# Substitutions in a minibinder against a Eubacteriales nuclease domain protein

## The starting design

The starting design is a 63-residue minibinder that lays two helices against its target, the Phage-Barnase-EndoU-ColicinE5/D-RelE like nuclease 4 domain-containing protein from Eubacteriales. All structures and binding effects here are model predictions, not experimental findings.

Target sequence, possibly one domain of the protein: MKYKIQNTRMLSPTELLTILCKSAKLYSEYADTTLLFIFREKKSDVYDYYEVRYGKNNFMHLAGIKSETLSATAFYEACEKQIIKREDCKPRRDSNTMYAKAAVMEQMLNLRNSKCYKIGAKDLVTRYNDFEMATGNECGVIGYDSRIKKKGTQIVDNTKVPIPTTLLNNPITAYCTRPQKIMFILQKYEGESTYNKLFYEIKKDLFQTEKEFFSDELKKLITM

Starting binder: GLTPEQIEILKEMEDNLAFAYDDLVGNIKELAKSGGSLEEYKEAVKRYIKRVEVVIEYSLSKL

Modelled complex:
Amino acid sequence: MKYKIQNTRMLSPTELLTILCKSAKLYSEYADTTLLFIFREKKSDVYDYYEVRYGKNNFMHLAGIKSETLSATAFYEACEKQIIKREDCKPRRDSNTMYAKAAVMEQMLNLRNSKCYKIGAKDLVTRYNDFEMATGNECGVIGYDSRIKKKGTQIVDNTKVPIPTTLLNNPITAYCTRPQKIMFILQKYEGESTYNKLFYEIKKDLFQTEKEFFSDELKKLITM
Amino acid sequence: GLTPEQIEILKEMEDNLAFAYDDLVGNIKELAKSGGSLEEYKEAVKRYIKRVEVVIEYSLSKL
């Protein structure tokens, strides 16, 4: 399979803000909820899973943006309400990085239409990568990390549900050798103990028949 | 005749049965590559049979 490497161009203010607002609207379907990615190895009958939490406060960093006046949550909300201004969108690193992320952001955050979406936990090819899991396709990658609290060099709390920390404008096969197709995404709201919403399935009605083959551990997480 | 809804249910059943068959074929090919045991082949077939049963029972319950 050939990888498509997208060339990034400078975006006009209108183009950037439009992408951010559209991306925030897609993100609103799962913001401040926990998602369960369910997948299995190709040619395997064993389902595996990975939990992630998508916070409103994670959106700005995924965009490669920082703000001197808006909190991360306020930035997301301004995008969702379509009142975000170009002066609030300063690059976290540099403009080329911000525009590269913008080029794939809308597609990568459209989780409900995830037909080619894959996950890779093992065989990550980057040695200095801070993320422990990646999801993505031929266009882009989202990286996740469960270590969300540090004090100096010491990790204070590593038991929290992973969060998205990185959006990359490269194919997932640049970061893992055996990405696996995500077959289902389940959702639960804050305060719920089990997953009770089917957010995505790769094929209509497949979840209802395939859940019979989930492990007892996985079945305990689900109430549907 | 069948209603349009019943026809759609049967089309979904066909599609999910095809998915189950493709899964079996993939498992068999992988076992052949890795030198799978007879017991592994038998288990793959048994799981396929169970998948077919589950798909059919679900689809019939909707008709």

On binder helix 1, E12 and N16 meet target K204, F19 rests against target M183, K203 and L206, and D23 and E30 reach target R40 and K43, respectively. On helix 2, R47 and R51 form salt bridges with target D45, and R51 also pairs with target E210. Binder K50, V54, V55, Y58 and K62 line the target stretch from D205 to F213, which is mostly helical.

Each candidate makes one substitution in the parent sequence, the best design so far, and is compared with it.

## N27H

Binder N27, on helix 1, only grazes target K43 and D45. Predicted affinity after N27H is essentially unchanged, so the parent stays. Histidine brushes the same loop residues and target K42, probably too lightly to matter.

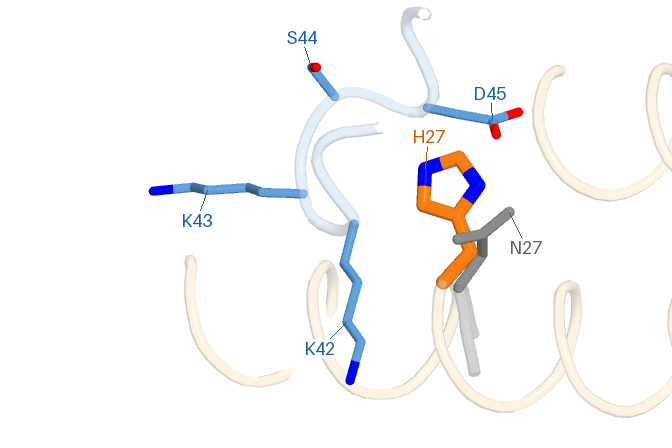
N27H beside target K42, K43 and D45, with the old side chain gray, the new one orange and target residues blue. Here and below, any dashes link polar atoms that lie close in one sampled model; the text counts only contacts that most of the models share.

## N27Q

Glutamine lengthens the amide side chain that skims target K43 and D45. In the model, N27Q leaves binding about as it is, and N27 remains. The longer side chain makes only glancing contact with target R40, K42 and D45.

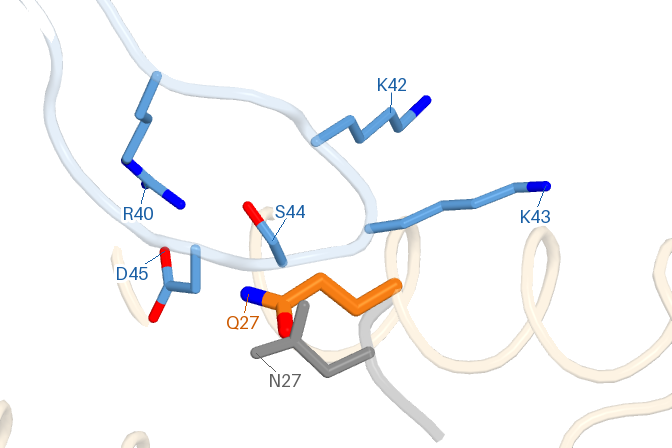
N27Q near target R40, K42, K43 and D45.

## V54I

Binder V54, on helix 2, sits against target T209 and E212. For the V54I variant, predicted binding is much the same, and the parent is kept. Isoleucine also reaches target F213, but the added contact brings no evident benefit.

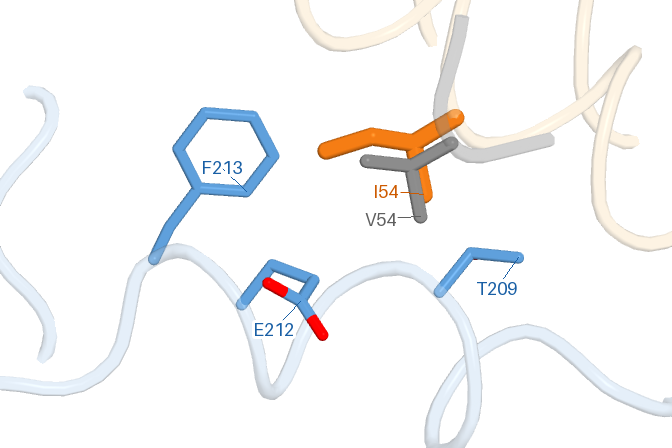
V54I facing target T209, E212 and F213.

## Y58F

This substitution removes the hydroxyl from binder Y58, which lies along target D205, Q208 and T209. The variant is predicted to bind about as tightly as the parent, which stays. Phenylalanine keeps the same neighbors, suggesting that the hydroxyl contributes little.

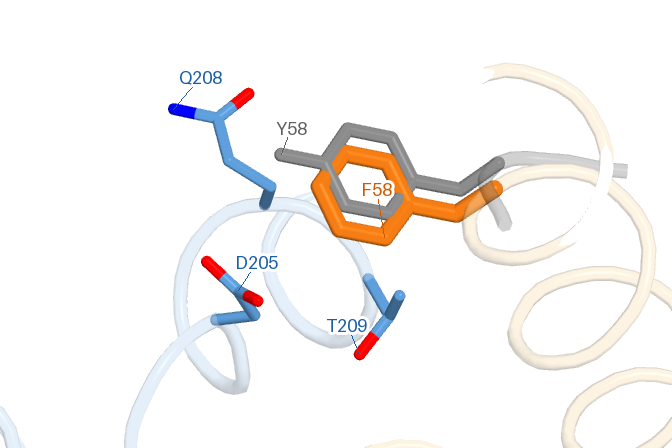
Y58F alongside target D205, Q208 and T209.

## Y58R

Here a flexible, positive side chain replaces the ring lying on target D205, Q208 and T209. The Y58R mutant is expected to bind less avidly than the parent and is set aside. The model cannot place it reliably. Since phenylalanine is tolerated, losing the aromatic surface is a plausible cause.

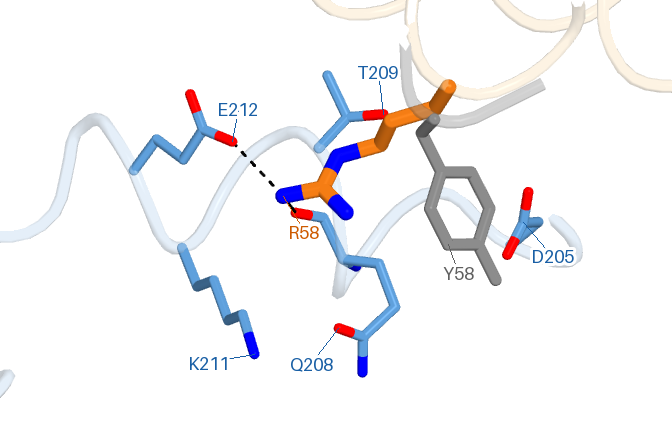
Y58R with target D205, Q208, T209 and E212.

## R47E

Binder R47, on helix 2, forms a salt bridge with target D45 and hydrogen-bonds to its backbone. Predicted affinity after R47E is sharply reduced, so arginine stays. No dependable bound arrangement emerges. Glutamate cannot donate that hydrogen bond and would probably repel the aspartate.

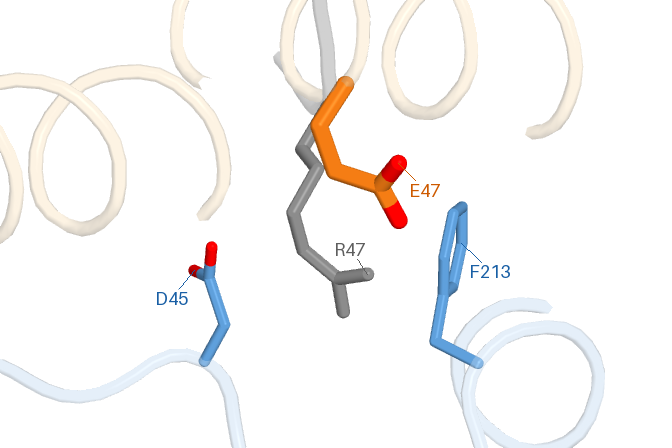
R47E near target D45 and F213.

## V54L

Leucine replaces the binder valine that touches target T209 and E212. V54L strengthens modelled binding, and this candidate becomes the parent sequence. Leucine keeps both neighbors and adds target F213, while binder Y58 loses contact with target T209.

Isoleucine also reaches F213, so that contact alone cannot explain the gain. Leucine branches farther from the backbone and generally suits helices better, and either property may help.

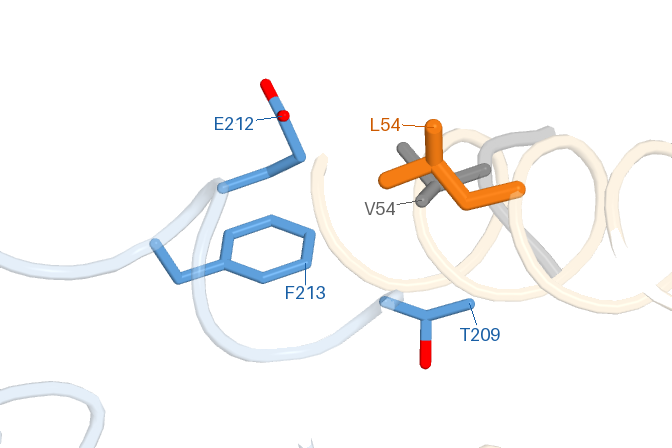
V54L against target T209, E212 and F213.

## R51Y

In this parent, binder R51 pairs with target E210 and leans on F213, close to the like charge of target R40. For the R51Y variant, predicted binding deteriorates greatly, and the parent is retained. The variant's placement is uncertain. The lost salt bridge probably outweighs any relief from repulsion.

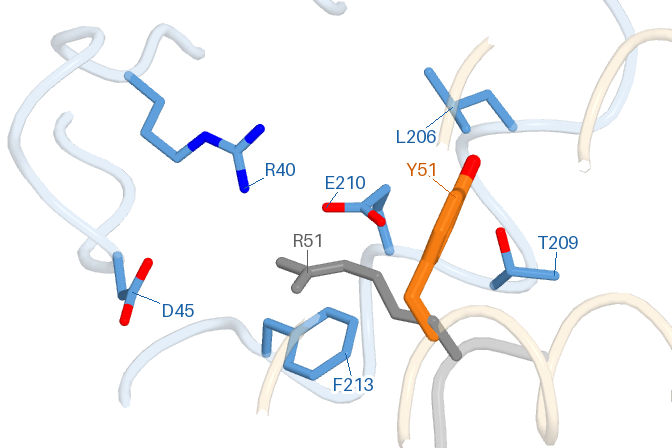
R51Y among target R40, D45, E210 and F213.

## F19D

Binder F19 nestles against target M183, K203 and L206. The F19D variant is predicted to bind less tightly than the parent and is dropped. Aspartate forms a salt bridge with target K203, which binder D15 now touches too, but gives up M183 and L206. Binder N16 also loses its hydrogen bond to the target backbone. The new charge pair apparently cannot repay these losses.

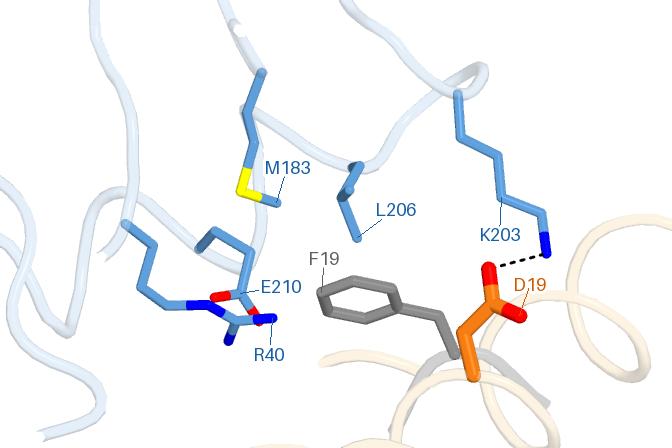
F19D beside target M183, K203 and L206.

## E12T

Binder E12 rests against K204 in a target loop. The E12T mutant is expected to bind far more avidly and becomes the parent sequence, carrying V54L with it. Threonine contacts both target K204 and D205. In the starting design, the glutamate lies near the negative charge of D205, so a short, neutral side chain may settle against this loop more easily.

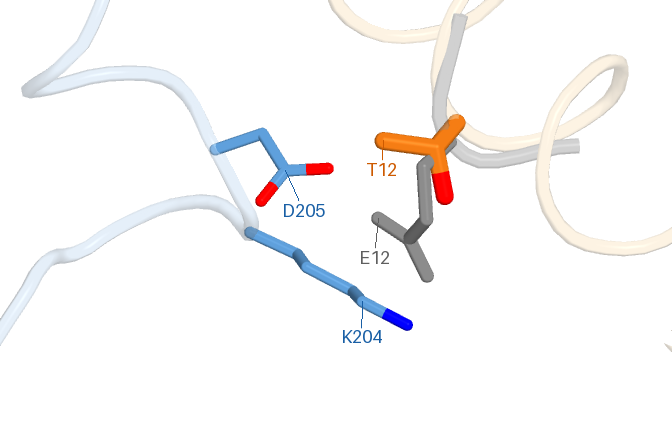
E12T next to target K204 and D205.

## L54E

Binder L54 covers target T209, E212 and F213. Computed affinity after L54E is greatly reduced, and leucine stays. The model finds no trustworthy binding position. Glutamate likely sacrifices nonpolar contact while bringing a negative charge up to target E212.

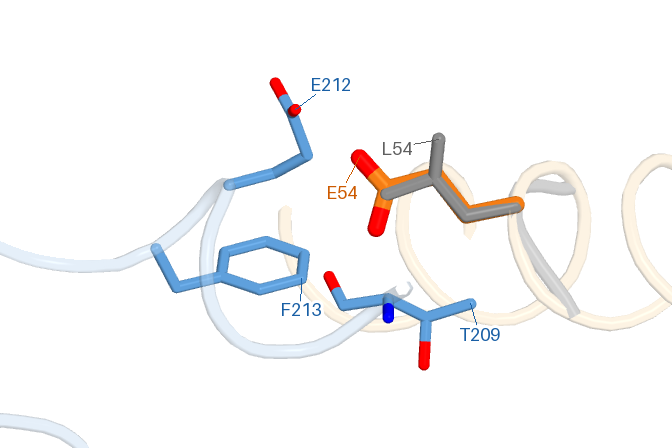
L54E laid onto the parent's pose, with target T209, E212 and F213.

## R51F

Phenylalanine replaces the binder arginine that pairs with target E210 and touches F213. R51F severely weakens predicted binding and is not carried forward. The bound geometry is unresolved. As with tyrosine, a ring seems unable to stand in for the positive charge.

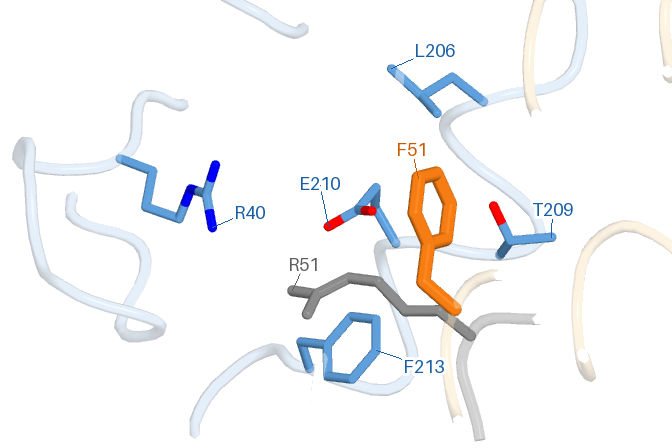
R51F surrounded by target R40, L206, E210 and F213.

## N27L

Binder N27 now has only a faint contact with target D45. For the N27L variant, modelled binding persists almost unchanged, so the parent stands. Leucine lies against target K43 and D45, and binder R47 regains its hydrogen bond to the D45 backbone, while binder F19 loses a contact with target E210. These shifts may offset one another.

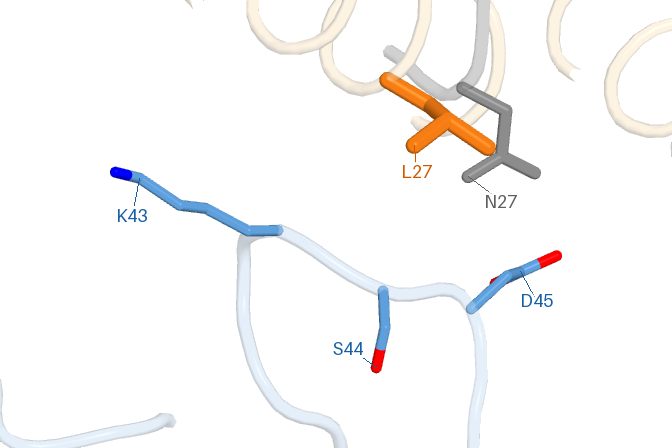
N27L by target K43, S44 and D45.

## D23I

Binder D23 forms a salt bridge with R40 on a target strand. The D23I variant is predicted to bind more tightly and becomes the parent sequence. Isoleucine rests against R40, and binder E30 picks up target K43. Binder R47 trades close packing against target D45 for a hydrogen bond to its backbone.

Arginine offers nonpolar surface as well as charge. Isoleucine may exploit that surface while removing an acid from the vicinity of target D45.

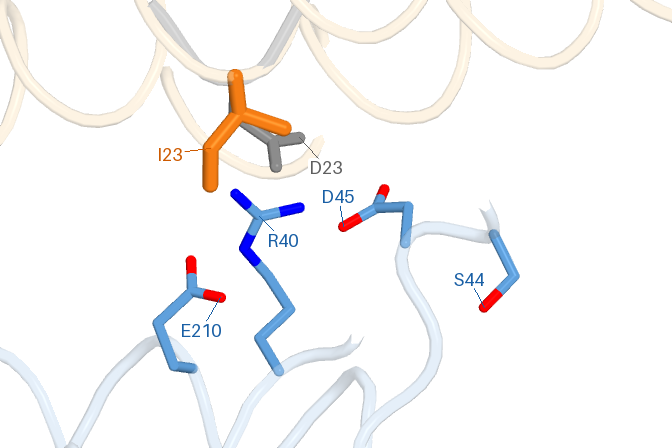
D23I with target R40, D45 and E210.

## F19V

Binder F19 now touches target M183, K203, L206 and E210. The F19V mutant is expected to bind much as the parent does, and phenylalanine stays. Valine keeps only K203 and L206. Taken with F19D, this suggests that nonpolar character matters more here than size.

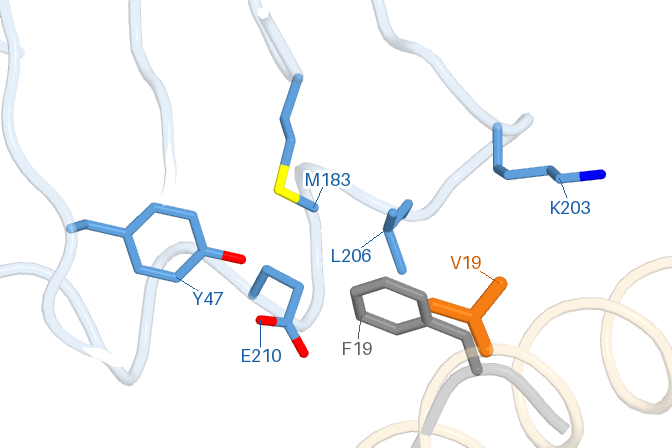
F19V near target M183, K203, L206 and E210.

## N16R

Binder N16 hydrogen-bonds to the backbone of target K204. Predicted affinity after N16R is reduced, so asparagine is kept. Arginine preserves the bond and touches target K203 and L206, but brings its positive charge close to that lysine. Binder T12 loses target D205, and binder N27 loses the hydrogen bond and contact it makes with target D45 in the parent. Repulsion and these losses may both contribute.

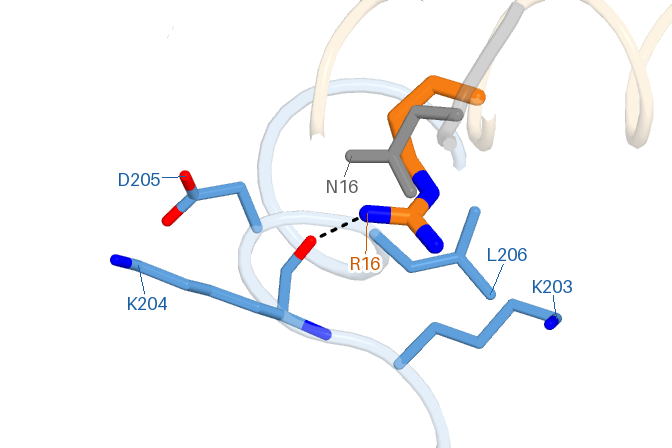
N16R beside target K203, K204, D205 and L206.

## K29E

Binder K29, on helix 1, makes no lasting contact with the target. K29E leaves computed binding about the same and is not adopted. Glutamate also stays out of the interface, which probably explains why the charge reversal is tolerated.

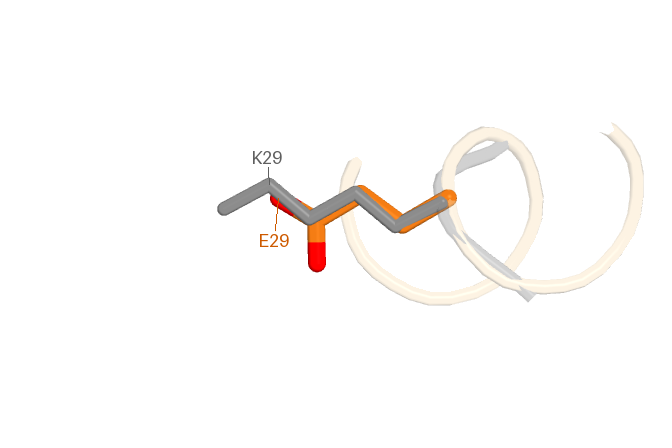
K29E, with no target residue close enough to be drawn.

## R51N

Binder R51 now forms salt bridges with target D45 and E210 and lies against F213. For the R51N variant, predicted binding deteriorates steeply, and arginine remains. The model gives no reliable complex. Asparagine is polar but short and neutral, so it presumably misses the same charge pairing as the aromatic replacements.

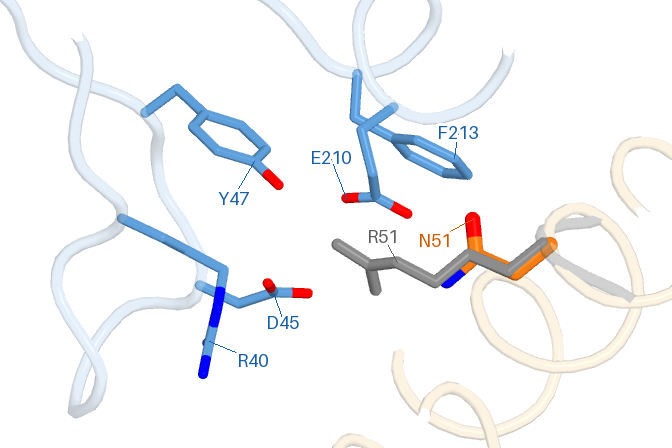
R51N laid onto the parent's pose, with target R40, D45, E210 and F213.

## The final design: E12T/D23I/V54L

The best design of the series carries E12T/D23I/V54L. It is predicted to bind far better than the starting design, and its interface is modelled with confidence.

Final binder: GLTPEQIEILKTMEDNLAFAYDILVGNIKELAKSGGSLEEYKEAVKRYIKRVELVIEYSLSKL

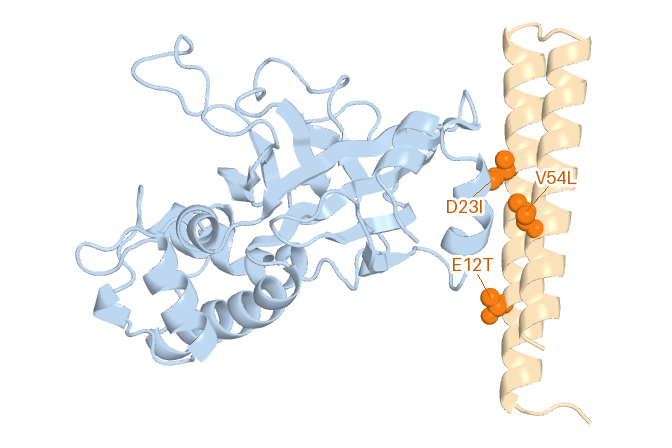
The final complex, with the target pale blue, the binder pale orange and the side chains of E12T/D23I/V54L as orange spheres.

## What this target wants from a binder

On binder helix 2, the predictions favor arginines at 47 and 51, facing the acidic patch of target D45 and E210. They prefer leucine at 54, against target T209, E212 and F213, and accept either tyrosine or phenylalanine at 58.

On helix 1, they favor small, neutral threonine at 12, asparagine at 16 for its hydrogen bond to the target backbone, a nonpolar residue at 19, and isoleucine at 23 against target R40. Binder positions 27 and 29 tolerate the substitutions tried.

The predictions argue against acids at binder positions 19, 47 and 54, arginine at 16 or 58, and neutral replacements at 51. Each salt bridge needs judging in its surroundings: those of the helix 2 arginines appear central, while nonpolar contact is favored at 19 and 23.